# Tuning an antibody Fv against holo-[acyl-carrier-protein] synthase

The target, holo-[acyl-carrier-protein] synthase from the Patescibacteria group: MNKLKGVGIDIVDVSRFEKFNSKISDPFLKKVFFEKELGYCFSFKNPAPHLAGTFSAKEAVSKALGVKLFPFSEIEIRHGKDGEPVAFHKGKKISVNISITHTDTVAAAIAVA

The starting antibody Fv: VH: EVQLQESGPSLVKPSQTLSLTCSVTGDSIENGDWSWIRKFPGNKLEYMGYIYDDDDTYYHPSLKSRISITRDTSKNQHYLQLSSVTTEDTATYYCANLDDFYWGEGTLVTVSA VL: DIVLTQSPATLSVTPGDSVSLSCRASQSGFFQIHWYQQKSHESPRLLIKYAYFRSSGIPSRFSGSGSGTDFTLSINSVETEDFGMYFCQQTGQTPSTFGGGTKLEIK

Structure prediction before any mutation:
């Protein structure tokens, strides 16, 4: 019998990331995101919704795991070949299901452990 | 530390099949994109193909009829076979994981009568 | 396929000069650009990943910039160990592709 370990949800304003749209090397971004995450986000014309979505996913995964992993330093969000979000810790895939969505103004993510 | 090492013959005769082994230590090849790349004498690099999760493969169209990439996860090895070689297949062959920037040391294969 | 066009093909300089190497993608898309140095008989050495980030151990005289279809590797004050081949690579679009290279040589 498989038991759910937790559910995490996070929502964030896209506007918090709009000042970084041309600043991939900004010290704040490097503190919050892994290089691979920044590479993904800045491949889009408008990185801000994707930065917000990635931020929300890292927070959601941390909450789903009972805050056993710190979102910014220990959870990395990657994307599979179909674009699906996948969480990693120290190069190893974490068993959580993630969905990310955004509008022009809001990003949200849910994680189910 | 992840390390990739190519092995196989350095000399192959025209019309034969070139067979190379990539041995990986420090990471499992069960997941991820494990690729072969070659560099021709004129310094041109060519992406040949990959093997991915569940033995999903991609072969560059220019090689599709001649190339096979396989793996043995119990040995943590993946393999390149290139059939019907000609002198134009003389190159240095690399195995790599390009998403994590792991490269083998390369092995020069000369196709000569 | 995304075609990467590097220019110039050869760049002849004196140590101490500052240079810029160009990599132009045939189309925009969801891909990332990486820069490598390769010397004779060696594996490619990663310099810059994701257009901007220096790899571990790479001197600060190397930097990357660009977006969309136009990307640049800059070397401020070229040193004698910098001579060799430079390649750009895209990942994210299958197949991964490489530029034709720029040879940096001593004048």
């Amino acid at each position: 019998m498989n038991k759910l370990k937790g559910v995490g949800i996070d929502i964030v304003d896209v506007s918090r990331f709009e000042k970084f749209n041309s600043k991939i090397s900004d010290p704040f971004l490097k503190k919050v995101f892994f290089e691979k995450e920044l590479g993904y986000c800045f491949s889009f014309k408008n990185p801000a919704p994707h930065l917000a979505g990635t931020f929300s996913a890292k927070e959601a995964v941390s909450k789903a795991l009972g805050v056993k992993l710190f979102p910014f330093s220990e959870i990395e969000i990657r994307h599979g070949k179909d674009g699906e979000p996948v969480a990693f810790h120290k190069g190893k895939k974490i068993s959580v299901n993630i969905s990310i969505t955004h509008t022009d103004t809001v990003a949200a993510a849910i994680a189910v452990a | 530390e992840v390390q990739l090492q190519e092995s196989g013959p350095s000399l192959v005769k025209p019309s034969q099949t070139l067979s190379l082994t990539c041995s990986v230590t420090g990471d499992s090849i069960e997941n991820g994109d494990w690729s072969w790349i070659r560099k021709f004498p004129g310094n041109k690099l060519e992406y040949m193909g990959y093997i991915y999760d569940d033995d999903d493969t991609y072969y560059h169209p220019s090689l599709k009829s001649r190339i096979s990439i396989t793996r043995d996860t119990s040995k943590n090895q993946h393999y390149l076979q290139l059939s019907s070689v000609t002198t134009e297949d003389t190159a240095t062959y690399y195995c790599a994981n390009l998403d994590d920037f792991y490269w083998g040391e390369g092995t020069l294969v000369t196709v000569s009568a | 396929d995304i075609v990467l066009t590097q220019s110039p093909a050869t760049l002849s300089v004196t140590p101490g000069d500052s240079v810029s190497l160009s990599c132009r993608a045939s189309q925009s898309g969801f891909f990332q650009i990486h820069w490598y140095q390769q010397k004779s008989h060696e594996s490619p050495r990663l310099l810059i990943k994701y257009a901007y980030f220096r790899s571990s151990g790479i001197p600060s005289r190397f930097s990357g910039s660009g977006s969309g279809t136009d990307f640049t590797l800059s070397i401020n004050s070229v040193e004698t160990e910098d001579f060799g081949m430079y390649f750009c690579q895209q990942t994210g679009q299958t197949p991964s592709t490489f530029g034709g290279g720029t040879k940096l040589e001593i004048k």

Every structure and binding effect described here is computed, not measured. Residues are numbered sequentially along each chain, not by an antibody scheme. Binder residues are marked heavy or light, and the rest belong to the target.

The site combines a helical surface with nearby loops. At the start, light Tyr50 lies across Glu35, Lys36 and Gly39, while light Phe53 meets Ile24, Lys30, Glu35 and Leu38. Heavy Asp33, heavy Asp100 and light Lys49 form salt bridges with Lys81, Lys36 and Glu35, respectively. Each round is compared with the baseline, the best design so far.

## Round 1: Light Phe30→Arg

Light Phe30→Arg moves predicted binding upward. This CDR-L1 position rests against the target's loop residue Phe44 both before and after. Arginine can lay its long chain along an aromatic ring while keeping its charge in water, which may suit this spot, but the contacts alone do not explain the gain. The mutation joins the baseline.

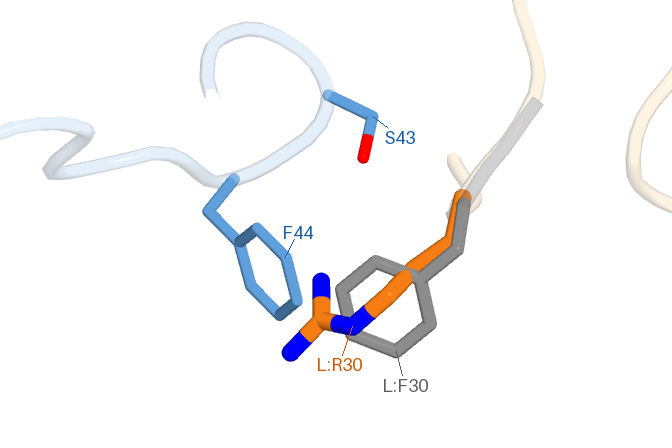
Light Phe30→Arg beside Ser43 and Phe44, with the old side chain gray, the new one orange and target residues blue. These views use one predicted model apiece and draw its polar contacts as dashes; only those that persist from model to model count as bonds in the text.

## Round 2: Heavy Asp100→Asn and light Tyr50→Phe

The variant with heavy Asp100→Asn and light Tyr50→Phe is a weaker predicted binder than the baseline. In CDR-L2, light Phe50 keeps the tyrosine's contacts with Glu35, Lys36 and Gly39. In CDR-H3, neutral heavy Asn100 loses the salt bridge to Lys36 and finds no stable partner. The missing charge is the likelier cause, though the lost hydroxyl could also matter. Neither mutation is kept.

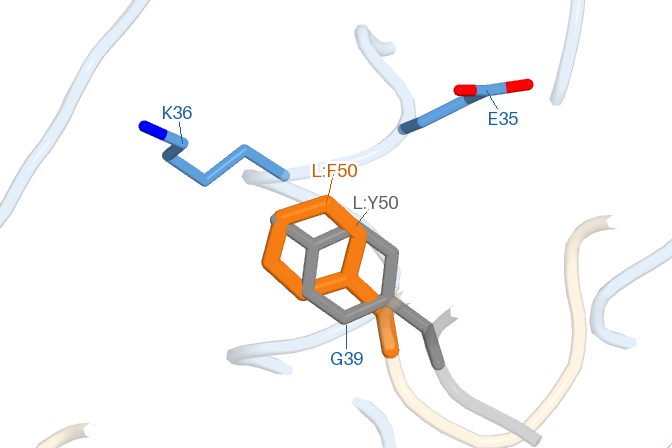
Light Tyr50→Phe with Glu35, Lys36 and Gly39.

## Round 3: Heavy Tyr50→Val and light Tyr52→Glu

Once heavy Tyr50→Val and light Tyr52→Glu are introduced, the Fv is expected to bind more tightly. In CDR-L2, light Glu52 still touches Ile24, as the tyrosine did, and adds a hydrogen bond to Ser25, whose hydroxyl is a natural partner for a carboxylate.

In CDR-H2, the smaller heavy Val50 gives up contact with Lys81. That lysine trades its salt bridge with heavy Asp33 for one with heavy Asp54, and also meets heavy Asp56. Either mutation could account for the gain, and both are carried forward.

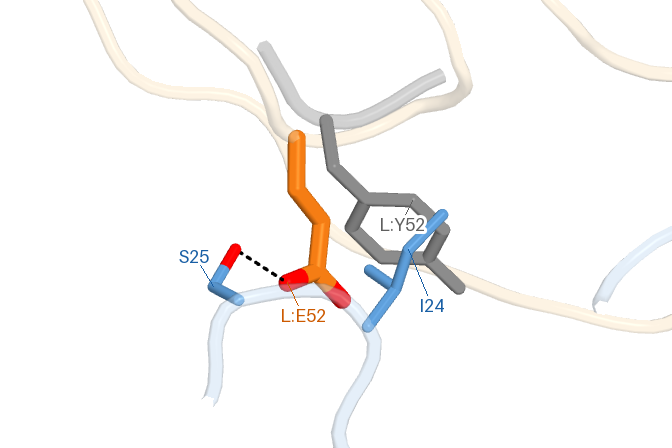
Light Tyr52→Glu with Ile24 and Ser25.

## Round 4: Heavy Asp99→Glu

Following heavy Asp99→Glu, computed binding is essentially unaltered. This CDR-H3 residue only grazes Lys36 in the baseline, and the longer acid does no more. A salt bridge appears between heavy Asp56 and Lys81 without evident benefit. The baseline stays.

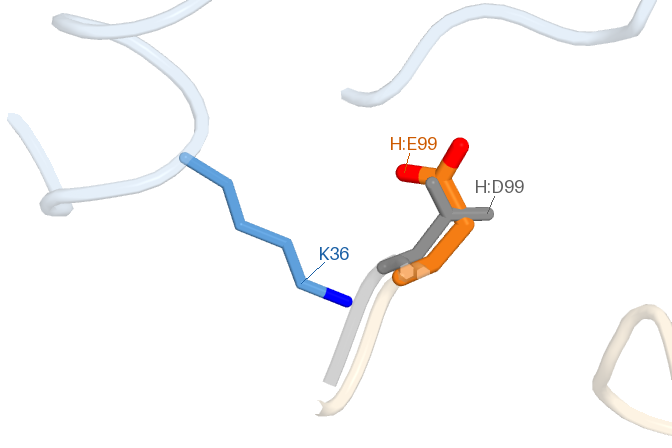
Heavy Asp99→Glu near Lys36.

## Round 5: Heavy Asp53→Ala and light Arg30→Val

Here is what heavy Asp53→Ala and light Arg30→Val do together: they sharply lower predicted affinity. In the baseline, heavy Asp53 in CDR-H2 pairs with Lys93, and light Arg30 lies along Ser43 and Phe44. Alanine cannot make a salt bridge, and valine has much less reach than arginine. The variant cannot be placed reliably on the target, so its contacts are unknown. Both mutations are dropped.

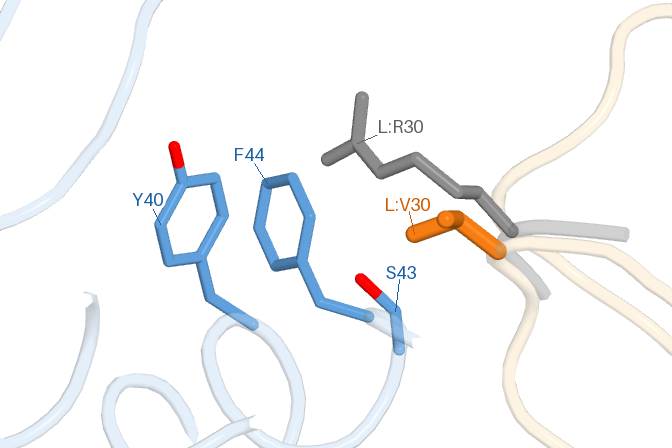
Light Arg30→Val, overlaid on the earlier design's pose, with Tyr40, Ser43 and Phe44.

## Round 6: Light Arg30→Phe and light Tyr50→Arg

If light Arg30→Phe and light Tyr50→Arg are made, the Fv is predicted to bind far worse, again with no dependable pose. The first mutation undoes round 1, but the starting design docked with that phenylalanine, so suspicion falls on the second. It replaces a ring lying over Glu35, Lys36 and Gly39 with a flexible cation that Lys36 may repel. Neither is kept.

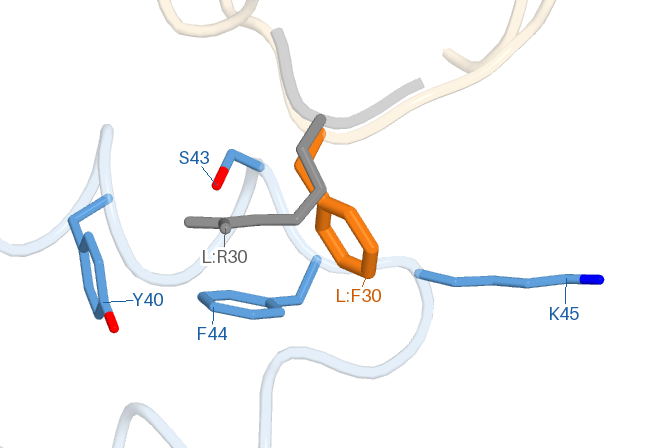
Light Arg30→Phe, overlaid on the earlier design's pose, with Tyr40, Ser43, Phe44 and Lys45.

## Round 7: Light Phe31→Tyr and light Gly92→Gln

Light Phe31→Tyr with light Gly92→Gln sends predicted binding steeply upward. In CDR-L1, light Phe31 only brushed Ser43. The tyrosine settles against Ile24 and Phe42 and hydrogen-bonds to the backbone of Ser22, offering both a nonpolar face and a polar tip. In CDR-L3, light Gly92 had no lasting contact, whereas glutamine reaches the backbone of Ser43 with a hydrogen bond.

Other contacts shift too. Light Arg30 moves from Phe44 to Lys45, and light Gln32 shifts its packing from Gly39 to Ser43. Heavy Asp56 gains a salt bridge to Lys81, while heavy Asp53 loses its bridge to Lys93. Both mutations enter the baseline, their separate shares unresolved.

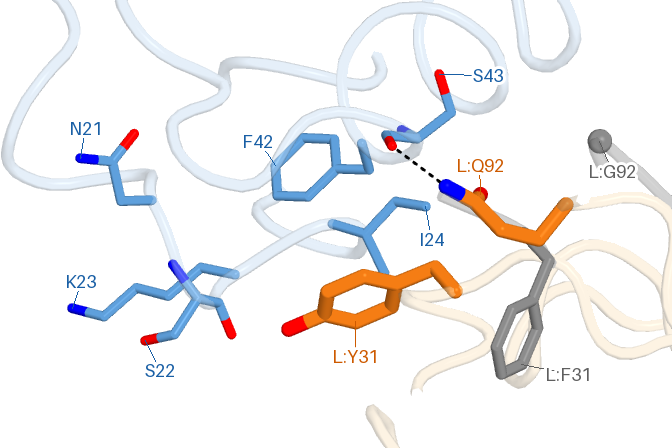
Light Phe31→Tyr and light Gly92→Gln, with the old binder overlaid on the new pose, near Ser22, Ile24, Phe42 and Ser43.

## Round 8: Heavy Tyr52→His and light Tyr50→Lys

Relative to the baseline, the variant with heavy Tyr52→His and light Tyr50→Lys is a much weaker predicted binder. Heavy Tyr52 in CDR-H2 had rested against Lys81, and light Tyr50 against Lys36 and Gly39. No trustworthy pose emerges for their replacements. As in round 6, a positive charge takes the place of the ring beside Lys36, a plausible but unisolated cause. The pair is discarded.

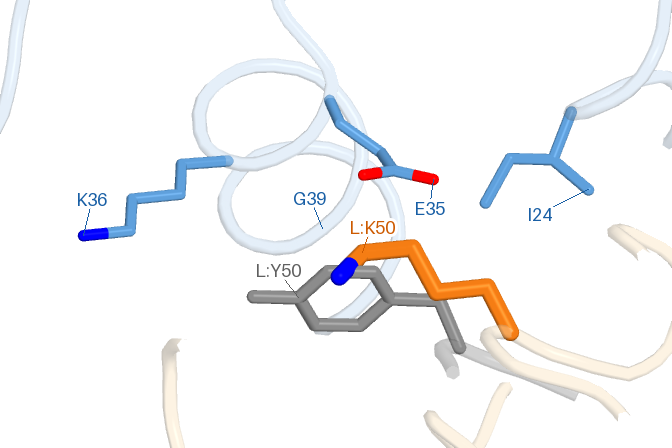
Light Tyr50→Lys with Ile24, Glu35, Lys36 and Gly39.

## Round 9: Heavy Asp27→Gly and heavy Tyr52→His

With heavy Asp27→Gly and heavy Tyr52→His introduced, the modelled Fv binds about as tightly as before. The glycine in CDR-H1 gives up only a glancing contact with Lys92, and the histidine ring takes over the tyrosine's contact with Lys81. Since histidine is tolerated here, light Lys50 looks the likelier source of the loss in round 8. The baseline is unchanged.

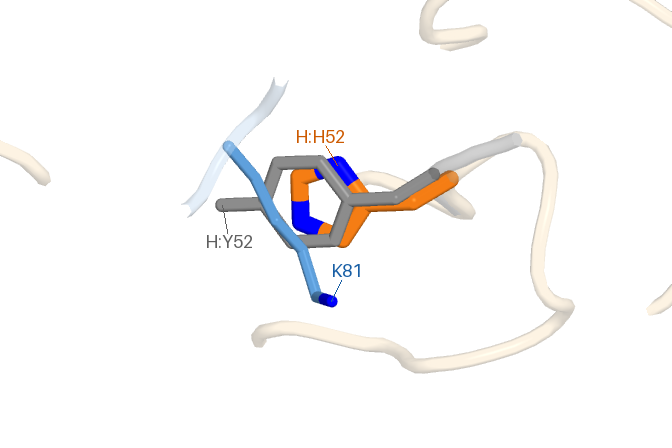
Heavy Tyr52→His beside Lys81.

## Round 10: Light Tyr31→Leu

Following light Tyr31→Leu, predicted binding is greatly reduced. Leucine loses the hydrogen bond to Ser22 and the packing with Ile24 and Phe42, and merely skims Ser43. Light Gln92 also loses its hydrogen bond, light Gln32 leaves Ser43 and light Phe53 leaves Ser25. New contacts from light Arg30 to Phe44 and light Tyr50 to Glu35 do not compensate.

This single mutation shows how much depends on the tyrosine. Neither leucine nor the original phenylalanine makes its contacts, which suggests that the hydroxyl helps seat the ring. Tyrosine stays.

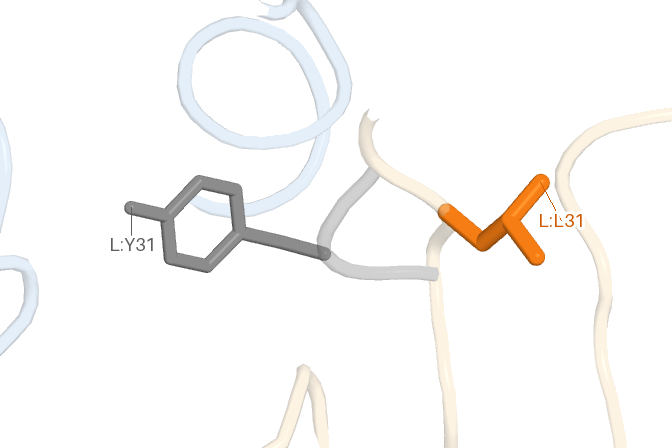
Light Tyr31→Leu, with the old binder overlaid on the new pose and no target residue near enough to draw.

## Round 11: Heavy Asp56→Asn and light Phe53→Arg

Together, heavy Asp56→Asn and light Phe53→Arg cut expected affinity sharply. In CDR-H2, heavy Asn56 still touches Lys81 but cannot form the salt bridge. In CDR-L2, light Arg53 gains a salt bridge to Glu35, yet brings its charge close to Lys30 and abandons Ile24, Ser25 and Leu38. The new ion pair seems poor payment for lost packing, nearby repulsion and a broken bridge elsewhere. Neither mutation is kept.

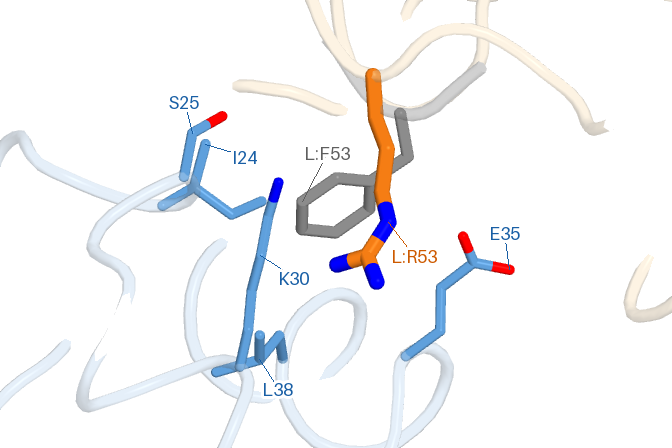
Light Phe53→Arg with Ile24, Ser25, Lys30, Glu35 and Leu38.

## Round 12: Light Tyr31→Met and light Tyr50→Arg

If light Tyr31→Met and light Tyr50→Arg are made, the Fv is expected to bind far worse, and its placement becomes uncertain. Methionine lacks the ring that met Ile24 and Phe42 and the hydroxyl that could bond to Ser22. Arginine again puts a cation where a ring covered Lys36 and Gly39. Earlier rounds make either a credible cause, and both are dropped.

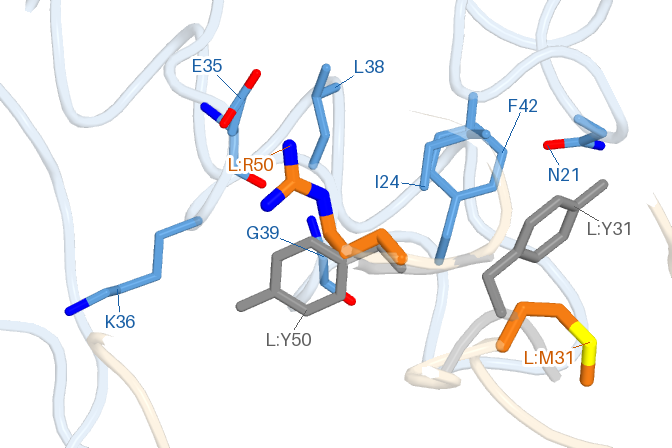
Light Tyr31→Met and light Tyr50→Arg, overlaid on the earlier design's pose, near Ile24, Glu35, Lys36, Gly39 and Phe42.

## Round 13: Heavy Asp56→Asn and light Phe53→Tyr

Heavy Asp56→Asn with light Phe53→Tyr drives predicted binding steeply downward. Neither new residue holds a stable contact, so the link from heavy 56 to Lys81 vanishes along with the packing of light 53 around Ile24 and Leu38. An extra hydroxyl may fit poorly there. However, heavy Asn56 is shared with round 11 and could contribute to both losses. The baseline stands.

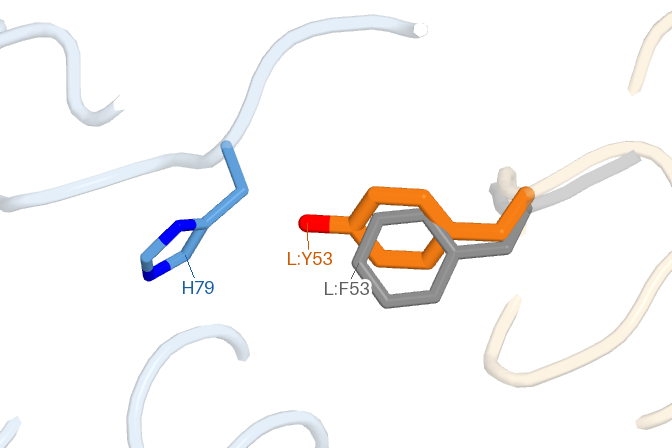
Light Phe53→Tyr, with the old binder overlaid on the new pose, near His79.

## Round 14: Heavy Asn31→Glu

The heavy Asn31→Glu variant is predicted to be about as effective a binder as the baseline. In CDR-H1, the asparagine lightly touched Phe88 and Lys93. Glutamate leans against Lys93 without forming a salt bridge, and light Tyr31 adds packing with Ser22. An acid near a lysine is apparently not enough, and the mutation is not adopted.

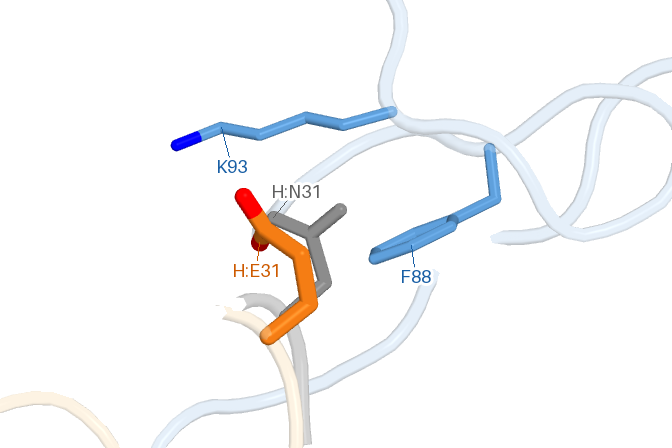
Heavy Asn31→Glu with Phe88 and Lys93.

## Round 15: Heavy Asp56→Glu and light Arg30→Val

Once heavy Asp56→Glu and light Arg30→Val are introduced, modelled binding weakens. Heavy Glu56 keeps its charge and touches Lys81 but loses the salt bridge, suggesting that length matters too. Short light Val30 no longer reaches Ser43 or Lys45, and light Gln32 slips from Ser43 to Gly39. Gains elsewhere, including a backbone hydrogen bond between heavy Asp99 and Lys36, do not offset the losses. Neither mutation is kept.

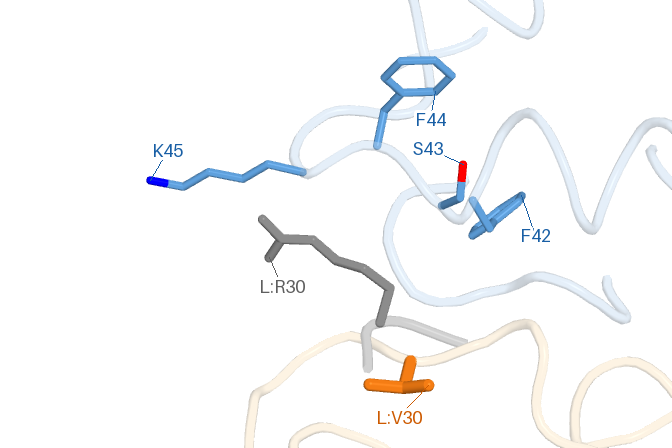
Light Arg30→Val with Phe42, Ser43, Phe44 and Lys45.

## Round 16: Light Phe53→Leu

Following light Phe53→Leu, predicted binding is much the same. Leucine retains Ile24, Ser25 and Glu35 but lets go of Lys30 and Leu38. Meanwhile, light Tyr50 picks up Ile24, and light Tyr31 packs closer to Ser22. The position appears to accept a sizeable nonpolar side chain without requiring a ring. With no gain, phenylalanine stays.

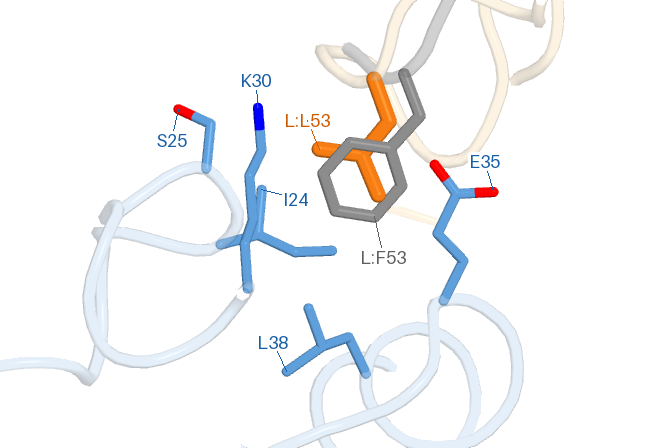
Light Phe53→Leu with Ile24, Ser25, Lys30, Glu35 and Leu38.

## Round 17: Heavy Asp99→Leu and light Tyr50→Asn

The combination of heavy Asp99→Leu and light Tyr50→Asn greatly lowers computed affinity. Heavy Leu99 makes a backbone hydrogen bond with Lys36, which the aspartate only grazed. Light Asn50 bonds to the backbone of Glu35 and keeps Gly39, but no longer covers Lys36. Salt bridges also appear from heavy Asp53 to Lys93 and from heavy Asp100 to Arg78.

These gains do not explain the drop. The missing ring or the missing acid may outweigh them, and both mutations are dropped.

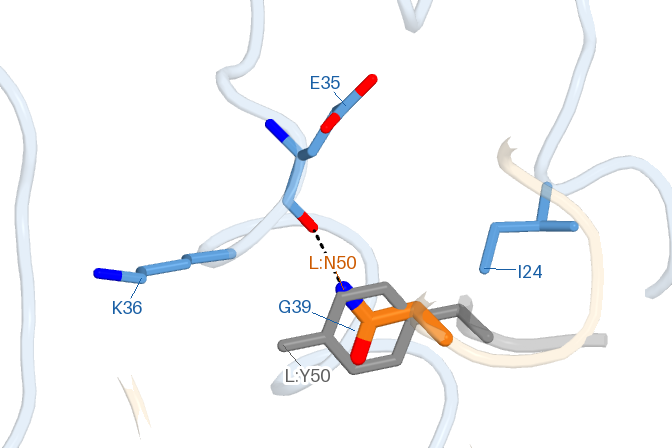
Light Tyr50→Asn with Ile24, Glu35, Lys36 and Gly39.

## The resulting design

The best design comes from round 7 and is predicted to bind far better than the start, with a confidently modelled interface. It carries heavy Tyr50→Val and light Phe30→Arg, Phe31→Tyr, Tyr52→Glu and Gly92→Gln.

Its sequence: VH: EVQLQESGPSLVKPSQTLSLTCSVTGDSIENGDWSWIRKFPGNKLEYMGVIYDDDDTYYHPSLKSRISITRDTSKNQHYLQLSSVTTEDTATYYCANLDDFYWGEGTLVTVSA VL: DIVLTQSPATLSVTPGDSVSLSCRASQSGRYQIHWYQQKSHESPRLLIKYAEFRSSGIPSRFSGSGSGTDFTLSINSVETEDFGMYFCQQTQQTPSTFGGGTKLEIK

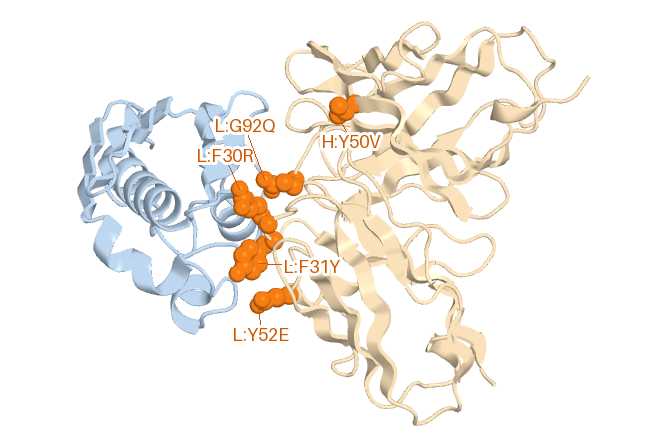
The whole final complex, with the target pale blue, the binder pale orange and side chains that differ from the start as orange spheres.

## What this target wants

The predictions most clearly favor tyrosine at light 31, with its ring against Ile24 and Phe42 and a hydrogen bond to the Ser22 backbone. They also favor arginine over phenylalanine at light 30, and a large nonpolar residue, phenylalanine or leucine, at light 53. Light Tyr50 is worth keeping over Lys36 and Gly39, although it is never changed alone. Around this core, light Glu52 bonds to Ser25, and light Gln32 and Gln92 bond to the helix backbone at Gly39 and Ser43.

The favored design meets the target's charges with opposite ones: heavy Asp54 and Asp56 at Lys81, heavy Asp100 at Lys36, and light Lys49 at Glu35. A ring at heavy 52, tyrosine or histidine, flanks Lys81.

The predictions argue against aliphatic residues at light 31. On the weaker evidence of paired mutations, they also discourage cations at light 50 or 53, valine at light 30, tyrosine at light 53, and altering heavy Asp56 or Asp100. They give little reason to add or lengthen acids at the margins, or to trade established packing for a new polar contact.